# Mutating a minibinder against a translational machinery protein

The target is a translational machinery protein from Hyphomicrobiales.

Target sequence: MQTQHAVAWLDHREAKVFFFDREQTEGVRLATALTHHQTHNKAGTIDGKRAQENQAFYNDIVGALQPAKEWLIVGPGSAKEELVKHIRSHHPRLEERIVGVEPADHPTEPQIVAHARKFFRAADRMLP

Starting binder: QLKIEVISGNGNLAWLAAIFFEAYKNYGDKDGAFSKKDREEILEKIFSRMSDKDFEEFKKYISQ

Predicted complex (target, then binder):
């Protein structure tokens, strides 16, 4: 059994990674380790710890995505761009798997999957 | 330790497990973000939610 496509939705607190084929959809949720107010309330005083924990979070998302050969990355704000930068810096051989990076506010999980299925159908038709 | 959870409780857990099992069986650590320990941990998290029926279906997926 082989999977080709995944979608990751993320913000700065969590990520949802879905795998799908023609009939099936399954997914996992990842959460950041930083959940307390100190990271929010004192910018600059925990920058090293916050950066380290962000790297771990983005690394975990990459690990969850690796079963899939093609990745769509979506989400609100800058977290999706930060994930792409992380991949370019720490996993450069995997960067080629990223086939799209798109804004997505707070869709429901079915909306994430439906959009991804539509995206990959269009991308497949454009491939030679 | 991974902060990861399976989203679907009613879905095809056997298929999800097979995806990770077959992917990680074929990867070495040289290209992957997950260590061997991380790969084992995510599979354990999926397996822990699987019924006997799910394991029977999982066996069918990986025997192909």
């Amino acid at each position: 059994m082989q999977t080709q496509h995944a979608v990751a939705w993320l913000d700065h607190r969590e990520a949802k990674v879905f795998f799908f084929d023609r009939e099936q959809t399954e997914g996992v949720r990842l959460a950041t380790a930083l959940t307390h107010h100190q990271t929010h309330n004192k910018a600059g005083t925990i920058d090293g710890k916050r950066a380290q924990e962000n790297q771990a979070f983005y690394n975990d998302i990459v690990g969850a995505l690796q079963p899939a050969k093609e990745w769509l990355i979506v989400g609100p704000g800058s977290a999706k761009e930060e994930l792409v930068k992380h991949i370019r810096s720490h996993h450069p051989r995997l960067e080629e798997r990223i086939v799209g990076v798109e804004p997505a506010d707070h869709p429901t999980e079915p909306q994430i999957v439906a959009h991804a299925r539509k995206f990959f159908r269009a991308a497949d038709r454009m491939l030679p | 330790q991974l902060k990861i959870e399976v989203i679907s409780g009613n879905g095809n857990l056997a298929w999800l497990a097979a995806i990770f099992f077959e992917a990680y069986k074929n990867y070495g650590d040289k290209d992957g973000a997950f260590s061997k320990k991380d790969r084992e941990e995510i599979l354990e998290k999926i397996f822990s939610r699987m019924s006997d029926k799910d394991f029977e279906e999982f066996k069918k997926y990986i025997s192909q």

None of these binders has been made or tested, so every structure and binding effect is a prediction.

## D31E

Binder loop residue D31 forms a salt bridge with target R93. Is D31E predicted to hold the target more firmly than the starting binder does?

Result: No, about as firmly. E31 keeps the salt bridge and adds a backbone hydrogen bond to target Q66, so either acid apparently serves. The starting binder remains the incumbent, the best design so far.

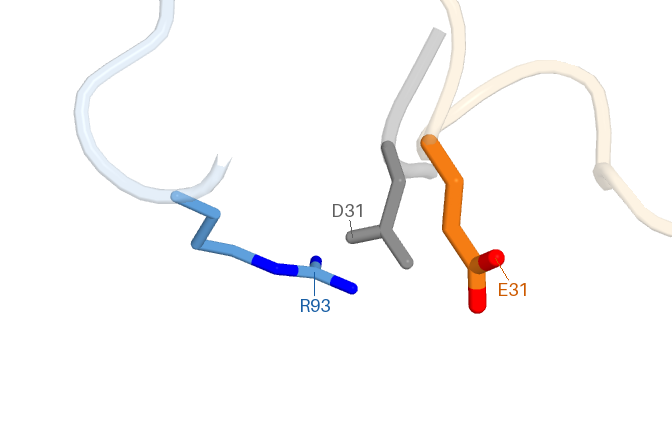
D31E beside target R93, with the old side chain gray, the new one orange and target residues blue. In every panel, a dashed line is a polar contact in that particular model; a bond that most other predictions lack is treated as absent in the text.

## G9L

Binder loop residue G9 has no steady target contact. Would predicted binding suffer with G9L?

Result: No, it improves, and this design becomes the incumbent. L9 rests against target F18 and T25, and its backbone hydrogen-bonds to target E26. Leucine probably covers nonpolar surface that glycine leaves bare.

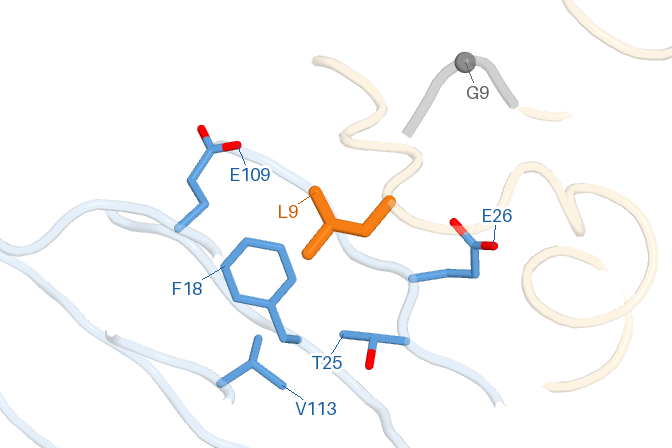
G9L near target F18, T25, E26 and E109, with the old binder laid onto the new pose.

## Y24N

Y24, in the binder's first helix, only grazes target G63. What is the expected outcome of Y24N?

Result: Binding is likely comparable, and the incumbent stays. N24 makes no lasting target contact, suggesting that the ring contributes little there.

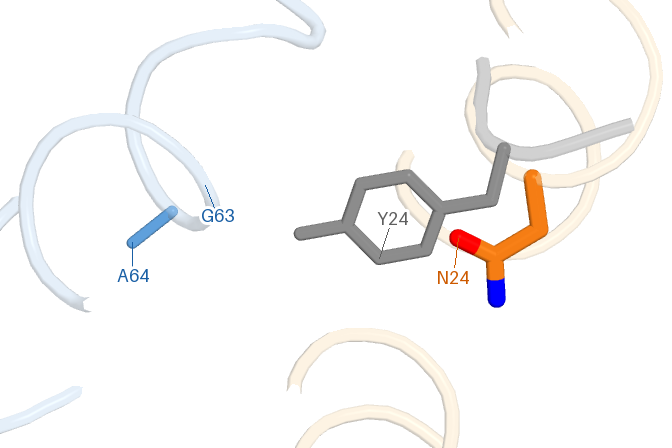
Y24N near target G63 and A64.

## R39Y

R39, in the binder's second helix, has no stable contact with the target. Is R39Y a favourable mutation?

Result: Yes, it is predicted to help and is carried forward. Y39 hydrogen-bonds to the backbone of target G63, which may anchor this helix. Binder A18 and E22 also gain contacts with target M1.

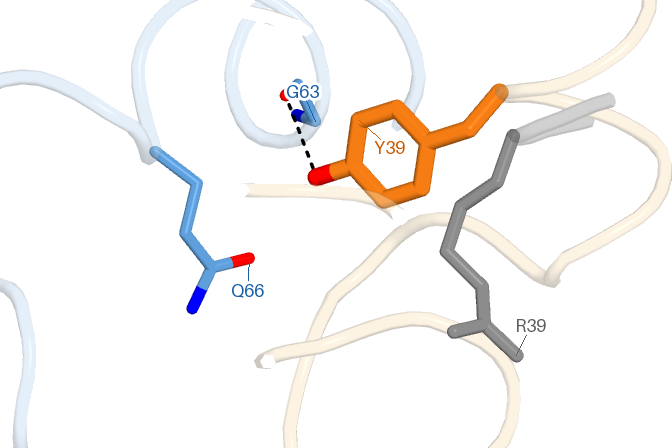
R39Y near target G63 and Q66.

## K3E

Binder strand residue K3 lies against target A31 and pairs with its backbone. Does predicted binding get better or worse with K3E?

Result: Worse, most likely, so K3 stays. E3 keeps the backbone pairing but loses the packing, perhaps because glutamate has a shorter nonpolar stem than lysine.

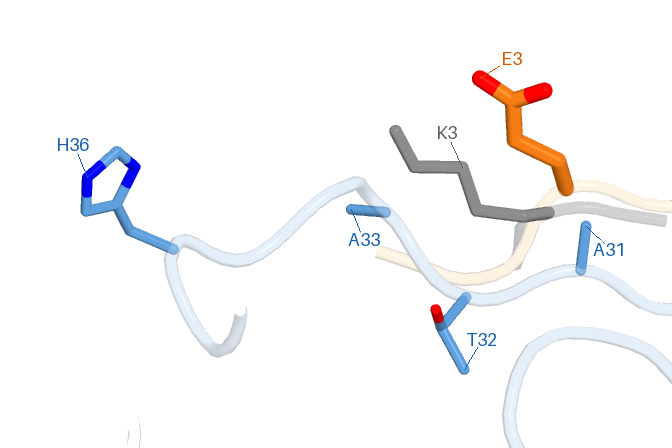
K3E near target A31, T32 and A33.

## S8N and W15F

Binder loop residue S8 hydrogen-bonds to target E26, while W15, in the first helix, nestles among target M1, F19, F20, D21 and Q24 through E26. Do S8N and W15F together give a firmer predicted hold?

Result: No, a looser one, and neither is kept. N8 only brushes target E26, and the smaller F15 ring loses target M1. Either loss could be responsible.

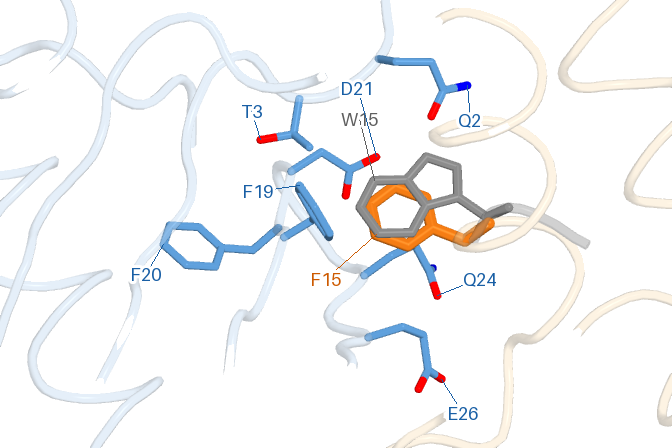
W15F among target F19, F20, D21, Q24 and E26.

## K30E

Binder loop residue K30 makes no consistent target contact. Would modelled binding suffer with K30E?

Result: No, it holds about steady, and the incumbent stands. E30 also finds no partner, which may be why the charge reversal matters little.

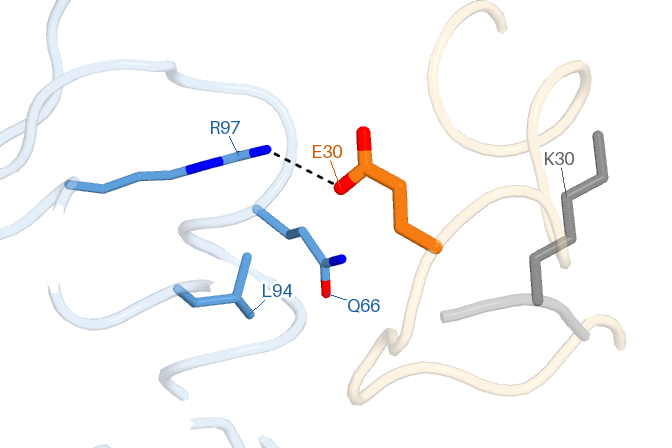
K30E near target Q66, L94 and R97, with the old binder laid onto the new pose.

## I19Y and F34S

In the binder, first-helix I19 sits against target T3, F19 and P67, and loop residue F34 against target D60 and G63. Is combining I19Y with F34S favourable?

Result: No, predicted binding is far worse, and both are dropped. Y19 retains its neighbours and hydrogen-bonds to the backbone of target A64, but S34 hardly reaches the target helix. Losing the phenyl ring is a plausible cause, though the effects cannot be separated.

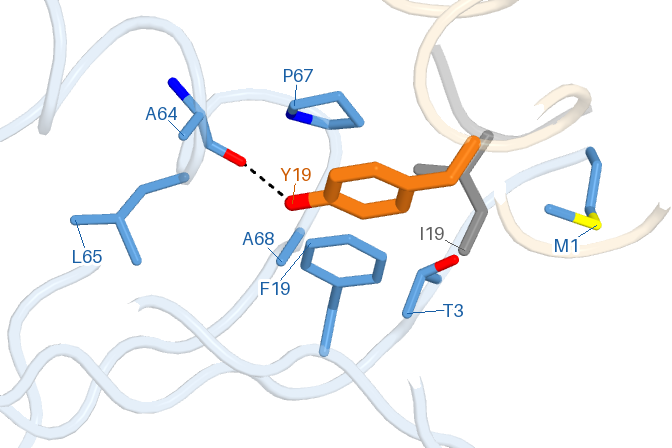
I19Y near target T3, F19, A64 and P67.

## N10D and D31E

Binder loop residue N10 touches target Q24 and hydrogen-bonds with T25 and E26; binder D31 pairs with target R93. What is expected from N10D plus D31E?

Result: Binding likely improves, making this the new incumbent. D10 preserves the asparagine's contacts. E31 keeps the salt bridge and now leans on target H91 and L94, while binder G32 gains a backbone hydrogen bond with target G63. The longer acid may seat this loop better, but D31E alone is about neutral in the starting binder, so neither mutation can take sole credit.

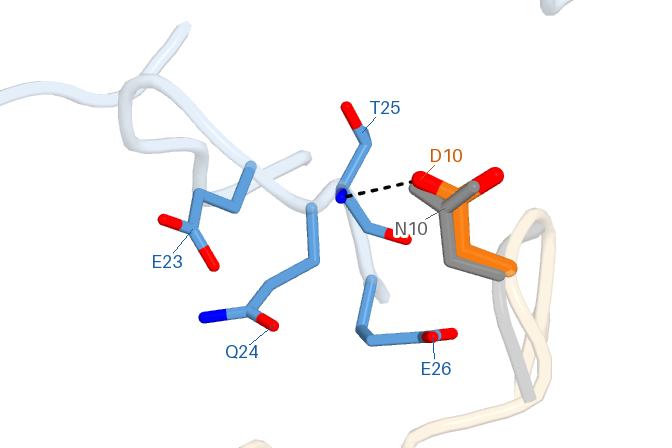
N10D near target E23, Q24, T25 and E26.

## F34L

Binder F34 now covers D60, G63 and A64 on a target helix. Does predicted binding get better or worse with F34L?

Result: Far worse, so F34 stays. L34 touches target N59, D60 and G63 but loses A64. A flat ring probably fits over the small glycine and alanine better than a branched side chain does.

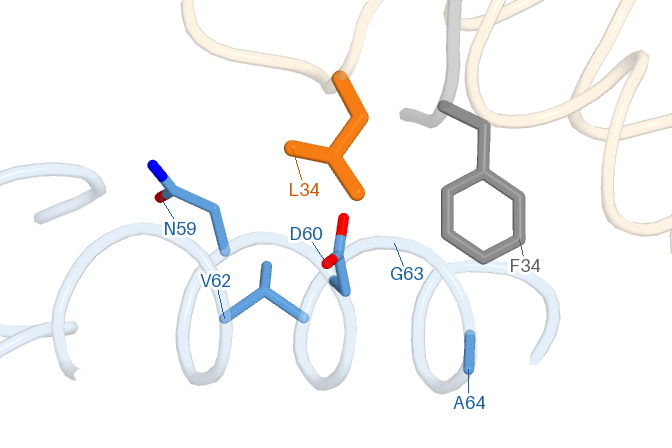
F34L near target N59, D60, G63 and A64.

## I7V

Binder strand residue I7 contacts target K16, F18, V28, R29 and E109 and pairs with the backbone of G27. Is I7V predicted to bind more firmly than the incumbent?

Result: No, about as firmly, and I7 is retained. V7 loses target K16 and E109 but keeps the rest, suggesting that those two contacts are dispensable.

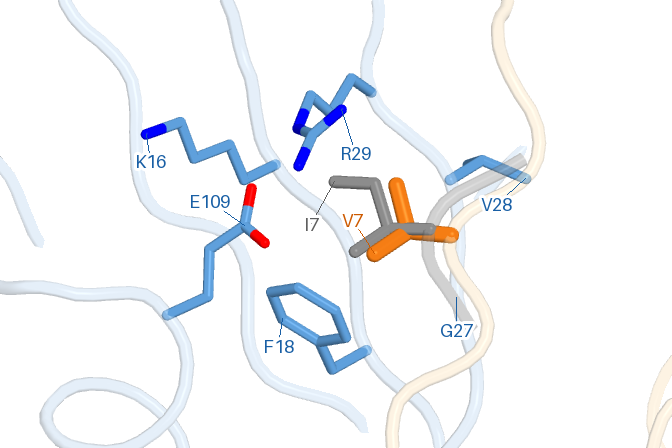
I7V among target K16, F18, V28, R29 and E109.

## E31L

Binder E31 rests on target H91 and L94 and forms the salt bridge with R93. Would computed binding suffer with E31L?

Result: Yes, greatly, and the mutation is discarded. L31 only skims target Q66 and R93. Leucine cannot form a salt bridge, so the charge probably helps hold this loop in place.

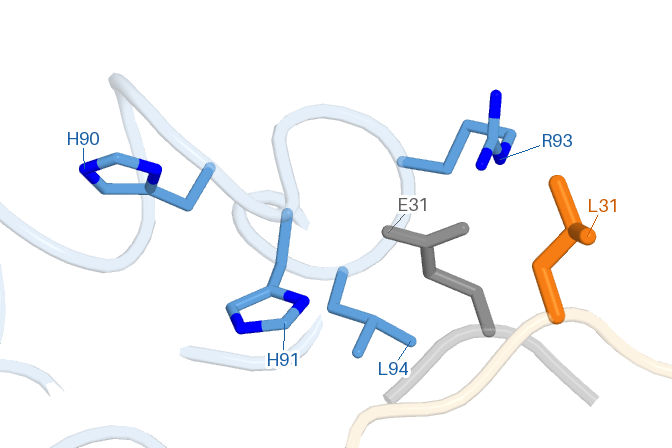
E31L near target H90, H91, R93 and L94.

## I4N and A18G

Binder strand residue I4 lies against target V28 and L30, while A18, in the first helix, just brushes target M1. What is the expected outcome of I4N with A18G?

Result: Binding is likely much impaired, so the incumbent stays. N4 has no steady contact, binder K3 loses its backbone pairing with target A31, and G18 still brushes target M1. A polar residue may loosen the strand, and glycine may destabilize the helix; either could contribute.

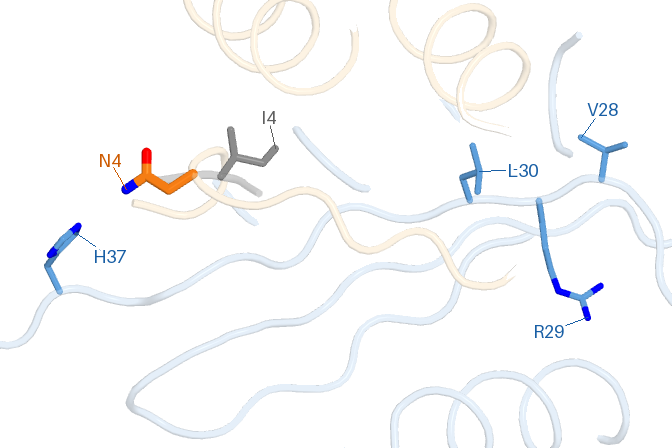
I4N near target V28, R29 and L30.

## E31S and F34H

Within one binder loop, E31 engages target H91, R93 and L94, and F34 covers target D60, G63 and A64. Are E31S and F34H favourable together?

Result: No, they are predicted to be strongly unfavourable, and neither is kept. S31 loses the salt bridge, and H34 retains only target G63. Both anchors of the loop seem weakened, though their shares are unknown.

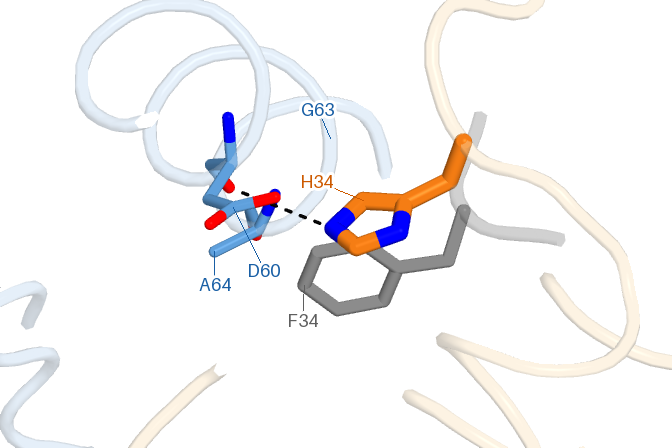
F34H near target D60, G63 and A64.

## D10H

Binder D10 touches target Q24 and hydrogen-bonds with T25 and E26. Does modelled binding get better or worse with D10H?

Result: Worse, most likely, so D10 stays. H10 leans on target T25 and keeps some hydrogen bonds, but loses target Q24 and the backbone-to-backbone bond with T25. The ring may suit this loop less well than compact aspartate or asparagine.

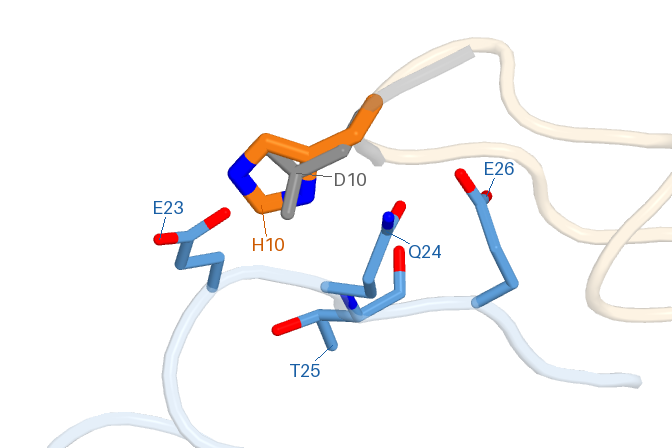
D10H near target E23, Q24, T25 and E26.

## L16V

L16, in the binder's first helix, contacts target F19, E26 and G27. Is L16V expected to hold the target more firmly?

Result: No, less firmly, and the incumbent stands. V16 touches only target E26, probably because valine is too short to reach the others.

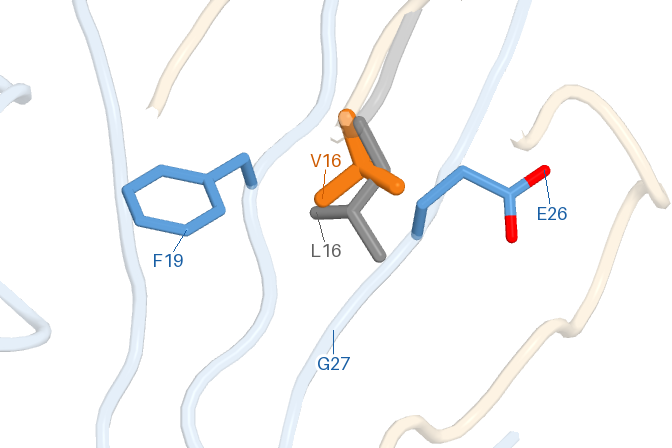
L16V near target F19, E26 and G27.

## K3D and Y39R

Binder K3 pairs with the backbone of target A31 and touches A31 and A33; binder Y39 now only grazes target G63 and Q66. Would predicted binding suffer with K3D plus Y39R?

Result: Yes, severely, and both are dropped. D3 keeps its hold on target A31 but loses A33, and R39 has no steady contact. This agrees with the earlier single mutations, which favour lysine over an acid and tyrosine over arginine, but these small contact changes hardly explain the size of the drop.

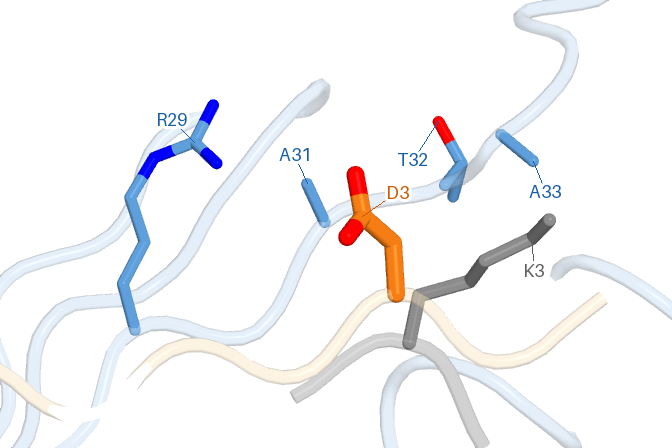
K3D near target R29, A31, T32 and A33.

## F20M

Binder F20, in the first helix, sits against target F19 and V28. Is F20M a favourable mutation?

Result: No, it is predicted to be unfavourable and is not kept. M20 retains target F19 but loses V28. A broad ring may span the two better than flexible methionine.

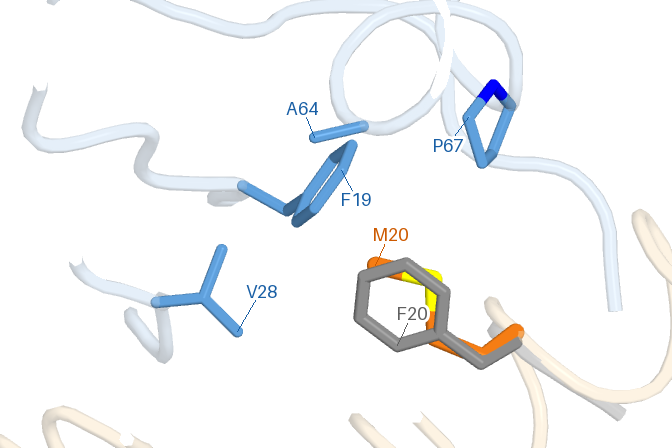
F20M near target F19, V28, A64 and P67.

## What does this target want from a binder?

The best design carries G9L, N10D, D31E and R39Y. It is predicted to bind far better than the starting binder, and its interface is modelled with confidence.

Final binder: QLKIEVISLDGNLAWLAAIFFEAYKNYGDKEGAFSKKDYEEILEKIFSRMSDKDFEEFKKYISQ

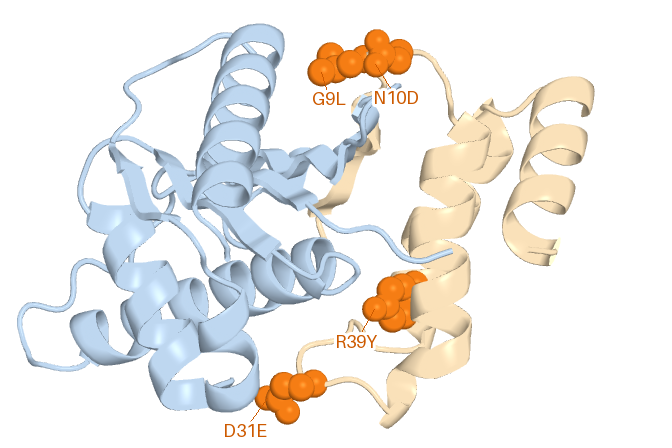
The final complex, with the target pale blue, the binder pale orange and the side chains that differ from the start as orange spheres.

The predictions favour a binder strand paired with the backbone of target G27, R29 and A31. Along it, they prefer lysine to an acid at binder position 3, accept isoleucine or valine at 7, and probably want a nonpolar residue at 4. In the following loop, they favour leucine at 9, against target F18, and aspartate over histidine at 10.

In the binder's first helix, the predictions favour large nonpolar side chains around target F19, notably L16 and F20. Binder W15 and I19 share that patch, though neither is mutated alone. Against the target's helices, the preference is for an acid at binder position 31, facing target R93, phenylalanine at 34, over target G63 and A64, and tyrosine over arginine at 39.

Binder positions 24 and 30 appear tolerant. The predictions argue against shortening binder L16 or giving up the ring of binder F20, and most clearly against removing the charge at 31 or the phenyl ring at 34.